The target is a bacterial DUF3224 domain-containing protein, or one domain of it: MTQHAKGSFEVKIIPQSPTTDSTLGRMDIDKTYHGDLEAHATGTMLTAMGSGQGNGVYVAVERVTGALAGKSGSFALAHKGVMDNGAQSLVITIVPESGTGALAGITGSLNIIIKDGGHFYTLDYTLPQ

The starting design is a 76-residue minibinder: MKKLTEEQKKLVKQIVKFYYLIKSMEGVSFDDIKVEQFKDYELYFEEDEDGNYTVTVVDKETGEEQVLKFKKEDLQ

In silico complex, binder last:
Amino acid sequence: MTQHAKGSFEVKIIPQSPTTDSTLGRMDIDKTYHGDLEAHATGTMLTAMGSGQGNGVYVAVERVTGALAGKSGSFALAHKGVMDNGAQSLVITIVPESGTGALAGITGSLNIIIKDGGHFYTLDYTLPQ
Amino acid sequence: MKKLTEEQKKLVKQIVKFYYLIKSMEGVSFDDIKVEQFKDYELYFEEDEDGNYTVTVVDKETGEEQVLKFKKEDLQ
């Protein structure tokens, strides 16, 4: 049965030292999740820029450690974001078999919602019986 | 004021280039971007309607300013 979590988060993006290829980038991510997910996450983002303003792809992985709806453990997320001449898509999924502790076997996907200057998420997830 | 190094200027340019990609999807702003190399500076990012960027670098101690300009065609 799919379950739903929601809340807010804060994020820090820490660009790494410049690369030799100006179309590629690397950044560290530090997030704090609040709400149904009470957790801290660290990870890495990689970017590749295309021609024209804002076109490109980012990928990221992060490990989220804390509690989800009172269940303690961790899991990893993988992101792929695409900007294609103003069209954007973002897919964030739980990495297969990345769950630990009470979150072992977790599967699902996360959505990011930006409104009123705030950073919000929804997480649609399933735990094994 | 000590002029920014070429490494620092490259990093500023990379931040501007990546900003469009990540701001609408991860909800970040320039204030969420942390750079150890600029801990002694305030950075102010301004985009005009043509997509050009001006980055004003202010020395926190002296208040002196250095301005970097990036045309949109140079950010591809």

The site is a largely hydrophobic stretch of the target's strands and adjoining loops, including Met27, Met45, Met49 and Tyr58, with polar Lys31 and His79 nearby. The binder lays its first helix across this surface, and the following loop runs alongside target residues 12 to 15. All structures and outcomes here are computed predictions, not measurements. Each mutant is compared with the best design so far, called the parent sequence.

## Mutant 1

With glutamine in place of Met25, phenylalanine in place of Glu26 and isoleucine in place of Lys34, the binder ranks level with the parent sequence, which is kept. Gln25 trades some packing for a hydrogen bond to the backbone of target Val82. Phe26 gives up a salt bridge to target Lys31 and hydrogen bonds to Tyr58 and His79, but lies against both rings and Met45, which may compensate. Ile34 preserves the lysine's contacts.

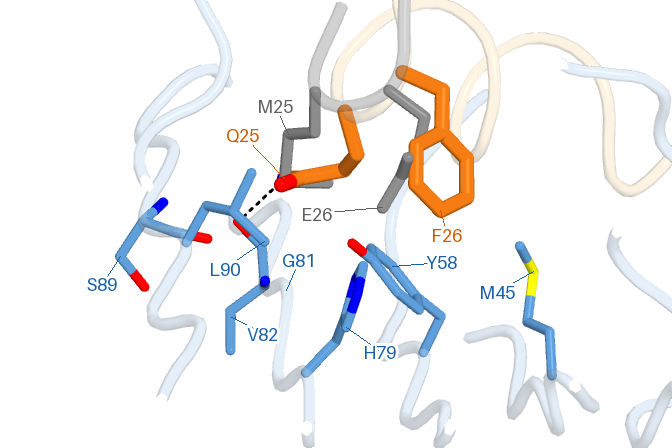
Binder Phe26 and Gln25 near target Tyr58, His79 and Val82, with old side chains gray, new ones orange and target residues blue. Throughout, dashed lines are the polar contacts of just the one model drawn; the discussion ignores those that don't recur across predictions.

## Mutant 2

Phenylalanine in place of Leu11 and lysine in place of Glu36 rank far better, and both are carried forward. The leucine met only target Pro18, whereas the ring also covers Ser17; aromatic faces generally stack well on proline. Lys36 rests on target Ile14, where the glutamate had no stable contact, and binder Gln37 gains a hydrogen bond to the backbone of target Pro15. Either change could be responsible.

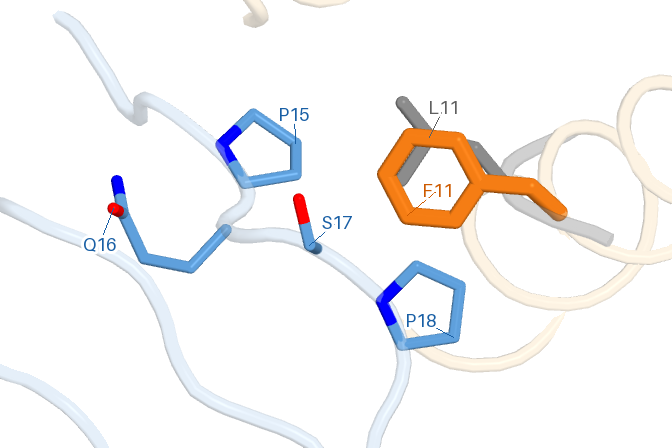
Phenylalanine in place of binder Leu11, beside target Pro15, Ser17 and Pro18.

## Mutant 3

Glycine in place of Ile15 and glutamate in place of Asp32 score far below the parent sequence. The complex cannot be modelled reliably. In the parent, Ile15 sits on target Pro15, while Asp32 touches target Val11 and pairs its backbone with Ile13. Glycine removes a hydrophobic side chain and tends to weaken helices, a plausible but unproven cause.

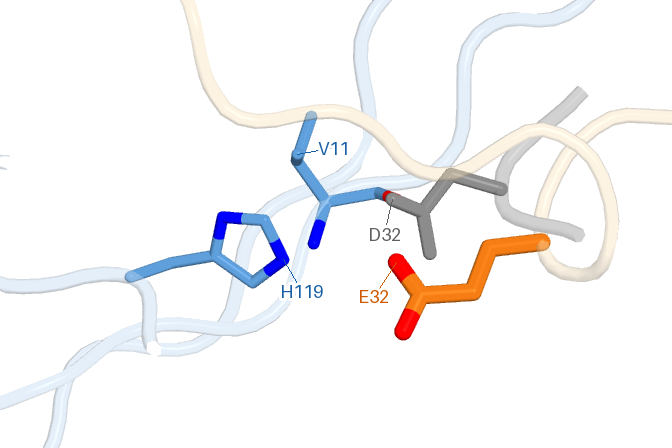
Glutamate in place of binder Asp32, with target Val11 and His119.

## Mutant 4

Isoleucine in place of Glu26 and valine in place of Ile33 leave the ranking essentially unchanged, and neither is adopted. Ile26 exchanges the glutamate's polar bonds for nonpolar contact with target Tyr58 and Ile112, and the shorter Val33 still reaches target Pro15. The pocket around binder position 26 appears to accept a hydrophobic occupant.

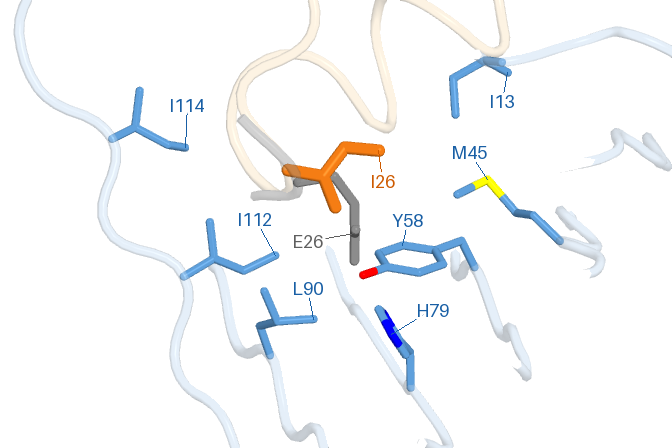
Isoleucine in place of binder Glu26, near target Tyr58, His79 and Ile112.

## Mutant 5

For glutamate in place of Phe18 and asparagine in place of Lys34, the predicted effect is neutral, so the parent sequence stays. The phenylalanine spanned target Leu24, Gly25, Met27, Thr47 and Met49. Glu18 retains Met27 and hydrogen-bonds to Thr47, suggesting that the ring is dispensable. Asn34 holds the backbone pairing with target Ile13 but leaves Lys12.

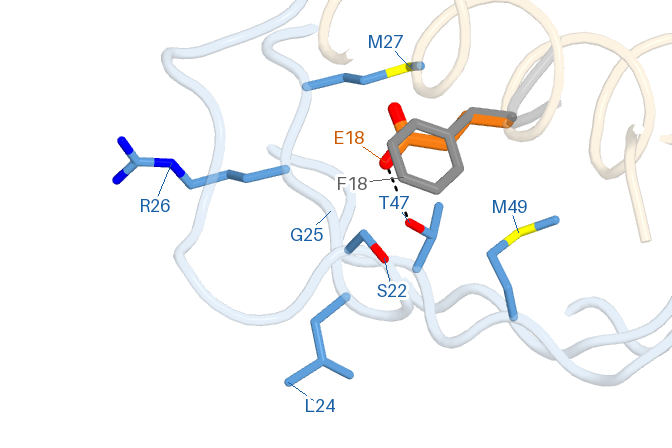
Glutamate in place of binder Phe18, near target Met27, Thr47 and Met49.

## Mutant 6

The mutant with lysine in place of Glu26 and alanine in place of Ile33 ranks far worse. No dependable binding arrangement emerges. Lysine would bring a positive charge to where the glutamate paired with target Lys31, and alanine would offer target Pro15 little to pack against. Both effects may contribute.

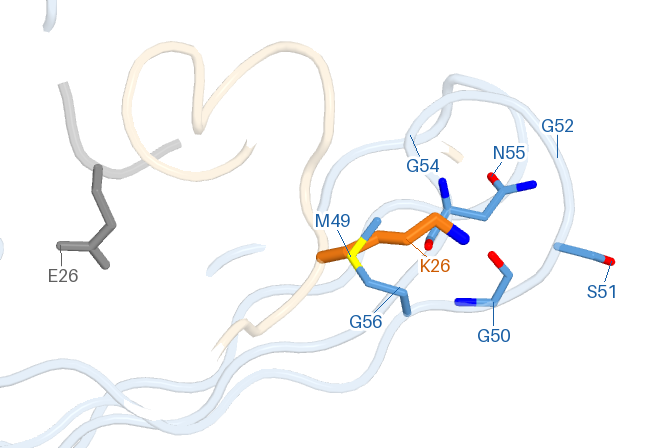
Lysine in place of binder Glu26, overlaid on the parent's pose, with target Met49, Asn55 and Gly56.

## Mutant 7

Methionine in place of Glu26 and leucine in place of Ser29 have a negative predicted effect. Met26 still lies against target Met45 and Tyr58 but lacks the polar bonds, and position 29 stays clear of the target. Binder Phe18 also slips off target Leu24, Gly25 and Thr47. Since isoleucine was tolerated at 26, the lost salt bridge alone is an unlikely explanation.

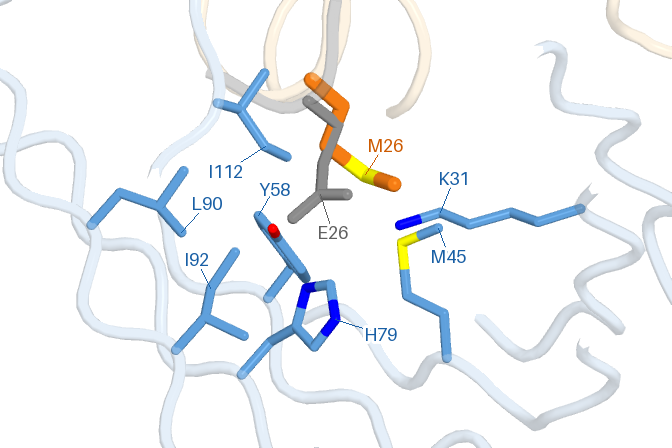
Methionine in place of binder Glu26, near target Lys31, Met45 and Tyr58.

## Mutant 8

Methionine in place of Phe18, aspartate in place of Ser24 and lysine in place of Ser29 together score above the parent sequence, and all three are retained. Met18 covers a smaller patch than the ring did: target Gly25, Met27 and Thr47. Asp24 only grazes target Gln88, to which the serine was hydrogen-bonded. Lys29 adds contact with target His119, a possible source of the gain, though no change is isolated.

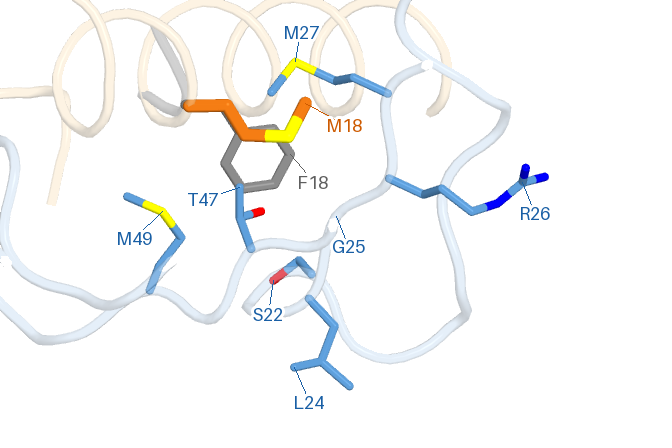
Methionine in place of binder Phe18, near target Gly25, Met27 and Thr47.

## Mutant 9

With leucine in place of Asp32 and glutamate in place of Lys36, the design ranks worse. Position 32 loses target Val11 and Ile13, position 36 loses Ile14, and binder Lys34 no longer pairs with the backbone of target Ile13. The binder's loop seems to peel away from the strand it normally follows.

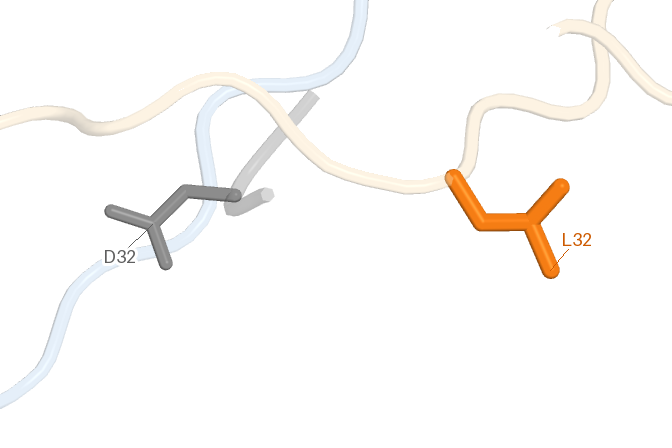
Leucine in place of binder Asp32, with the earlier binder overlaid on the new pose and no target residue near enough to draw.

## Mutant 10

The predicted effect of glutamine in place of Lys10 and leucine in place of Lys23 is strongly negative. Neither helix position has lasting contact with the target before or after, and binder Asp24 even gains a hydrogen bond to target Gln88. The contacts do not explain the drop.

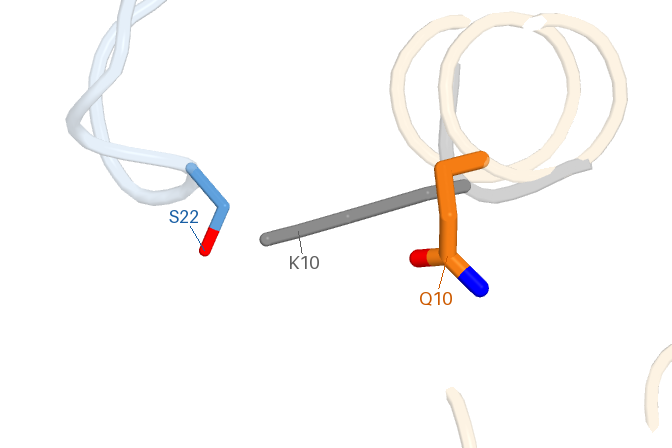
Glutamine in place of binder Lys10, with target Ser22.

## Mutant 11

Isoleucine in place of Met25 and phenylalanine in place of Gln37 rank far worse. Ile25 keeps target Tyr58 and Leu90 and adds Met83, but leaves Gly81, Val82 and Gln88. A side chain branched near the backbone may fit here less well than methionine or glutamine. Phe37 touches target Ser17 but forfeits the hydrogen bond to the Pro15 backbone, another possible cause.

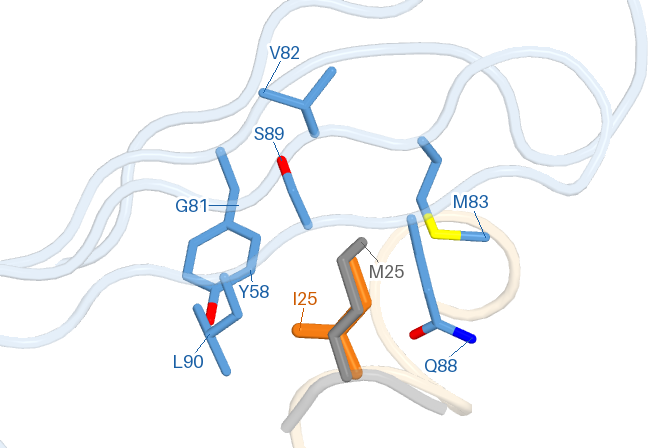
Isoleucine in place of binder Met25, near target Tyr58, Met83 and Leu90.

## Mutant 12

A binder with glutamine in place of Tyr20 and valine in place of Glu26 scores on a par with the parent sequence and does not replace it. Gln20 only brushes target Gln53, on which the tyrosine rested. Val26 keeps just the packing with target Tyr58. Neither the ring at 20 nor the polar bonds at 26 seem essential.

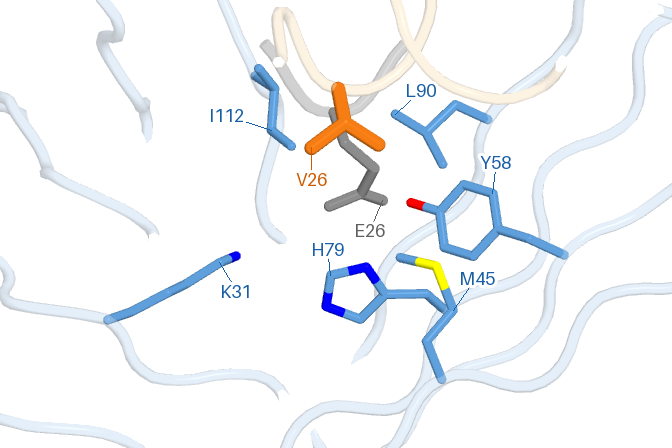
Valine in place of binder Glu26, near target Lys31, Tyr58 and His79.

## Mutant 13

Aspartate in place of Lys34, alanine in place of Gln37 and phenylalanine in place of Tyr53 score below the parent sequence. Asp34 maintains the contacts with target Lys12 and Ile13, and binder position 53 remains outside the interface. Ala37 cannot make the glutamine's hydrogen bond to the backbone of target Pro15, which is the most visible loss and may account for the decline.

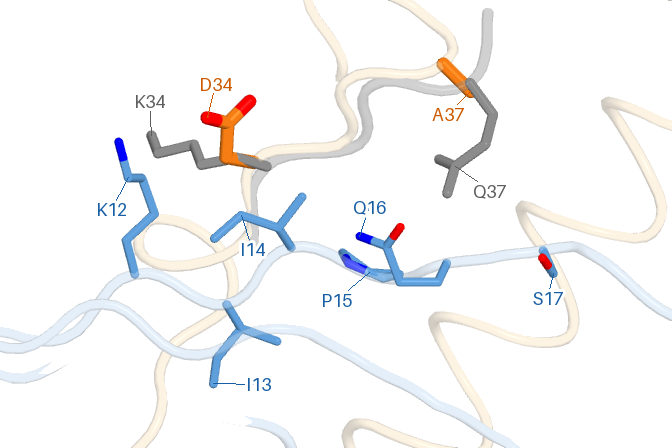
Aspartate in place of binder Lys34 and alanine in place of Gln37, along target Lys12 to Ser17.

## Mutant 14

With histidine in place of Gln14, serine in place of Glu26 and arginine in place of Gln37, the predicted effect is negative. Hydrogen bonds from positions 14 and 37 to the backbones of target Leu24 and Pro15 disappear, although Arg37 touches Ser17. Ser26 hardly reaches target Tyr58 and is probably too small to substitute packing for the glutamate's polar bonds.

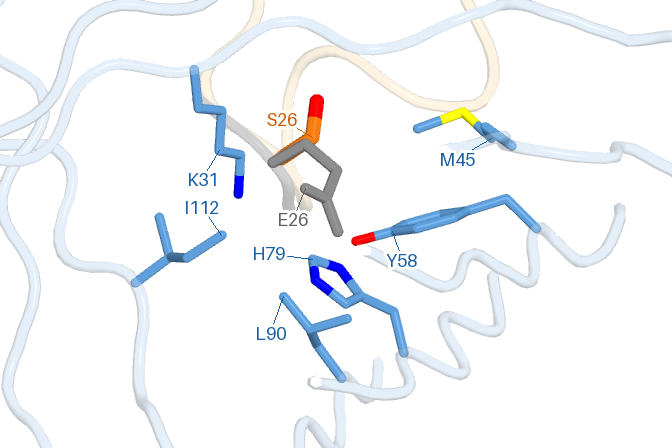
Serine in place of binder Glu26, near target Lys31, Tyr58 and His79.

## Mutant 15

Lysine in place of Asp31 and phenylalanine in place of Leu43 rank better, and both enter the parent sequence. Neither binder position engages the target before or after, so any benefit is presumably indirect. Binder Val28 and Ile33 gain target Val11 and Ile13 respectively, while binder Met25 loses target Leu90 and binder Asp32 loses Val11. The loop may settle differently against the strand.

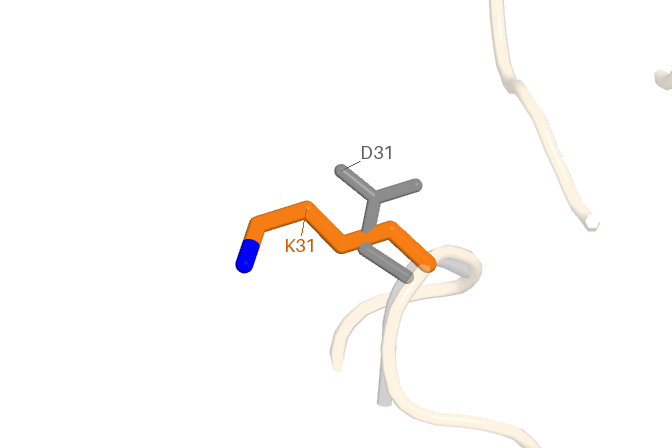
Lysine in place of binder Asp31, with no target residue near enough to draw.

## Mutant 16

Asparagine in place of Lys34 and phenylalanine in place of Leu75 score below the parent sequence. Asn34 preserves the backbone pairing with target Ile13, but its shorter side chain loses Lys12. Position 75 skims target Gln53 and Gly54 with either residue.

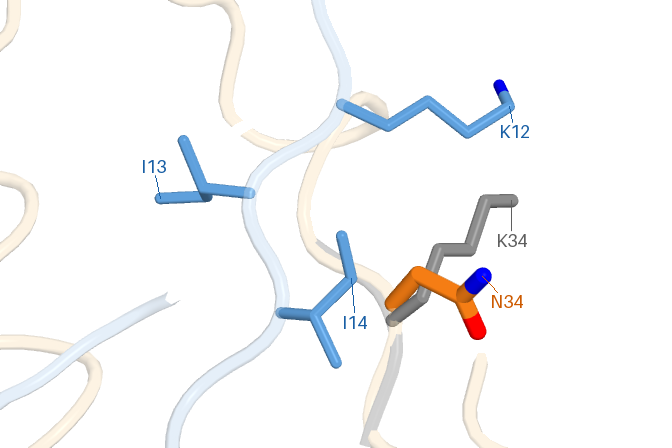
Asparagine in place of binder Lys34, beside target Lys12, Ile13 and Ile14.

## Mutant 17

Paired with histidine in place of Lys69, asparagine in place of Lys34 ranks worse. Contact with target Lys12 is again lost, while binder position 69 lies away from the target. Binder Tyr20 also leaves target Gly54, and packing gained elsewhere does not appear to compensate.

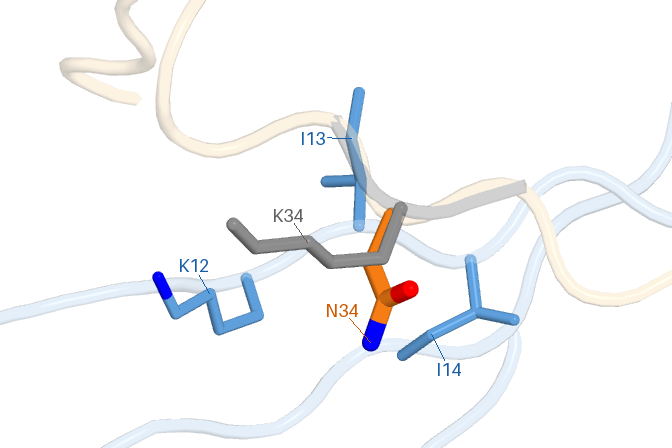
Target Lys12, Ile13 and Ile14 beside asparagine in place of binder Lys34.

## Mutant 18

The predicted effect is negative for asparagine in place of Tyr20, asparagine in place of Lys34 and lysine in place of Glu49. Asn20 retains only a glancing contact with target Gly54, Asn34 loses target Lys12, and binder position 49 stays off the interface. The recurring losses cast suspicion on Asn34, but it is never tested alone and was tolerated in mutant 5.

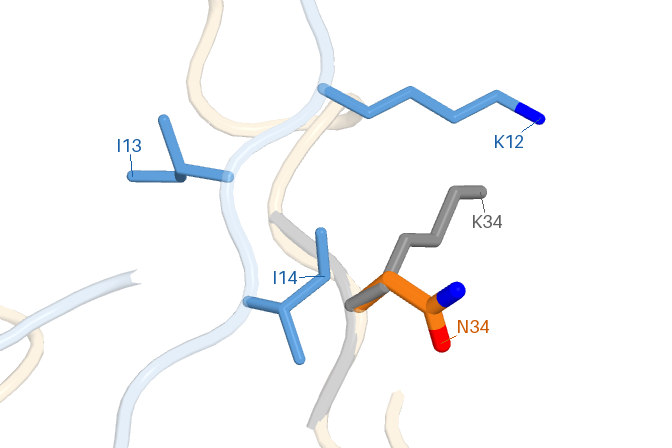
Binder position 34 with asparagine in place of lysine, next to target Lys12 to Ile14.

## What the predictions favor

The best design overall is mutant 15: MKKLTEEQKKFVKQIVKMYYLIKDMEGVKFKDIKVKQFKDYEFYFEEDEDGNYTVTVVDKETGEEQVLKFKKEDLQ

It ranks far better than the starting design, with a confidently predicted interface, and carries Phe11, Met18, Asp24, Lys29, Lys31, Lys36 and Phe43.

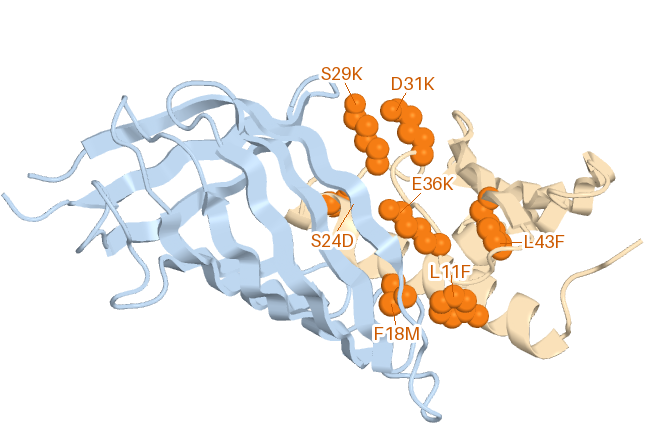
The final complex, with the target pale blue, the binder pale orange and side chains that differ from the start as orange spheres.

The predictions favor a hydrophobic helix face, with an aromatic ring at binder position 11 and isoleucine at 15 against the target's Pro15 to Pro18 stretch. Binder Met18, Leu21 and Ile22 cover the surface around target Met27, Met45 and Thr47, though position 18 is permissive. Position 25 suits a long, unbranched side chain beside target Tyr58 and Val82. At 26, glutamate complements target Lys31, Tyr58 and His79. Phenylalanine, isoleucine and valine appear in tolerated mutants without improving on it, while lysine, serine and methionine appear in poorer ones.

In the binder's loop, the predictions favor backbone pairing of Asp32 and Lys34 with target Ile13, hydrophobic residues at 28 and 33, and lysines at 29, 34 and 36 reaching target His119, Lys12 and Ile14. Binder Gln14 and Gln37 supply hydrogen bonds to the target's backbone, and every mutant replacing Gln37 or Asp32 ranks worse. Glycine at 15, alanine at 33, isoleucine at 25 and the joint removal of Lys10 and Lys23 accompany large declines and are best avoided. Because the changes come in groups, each single-position preference remains an inference.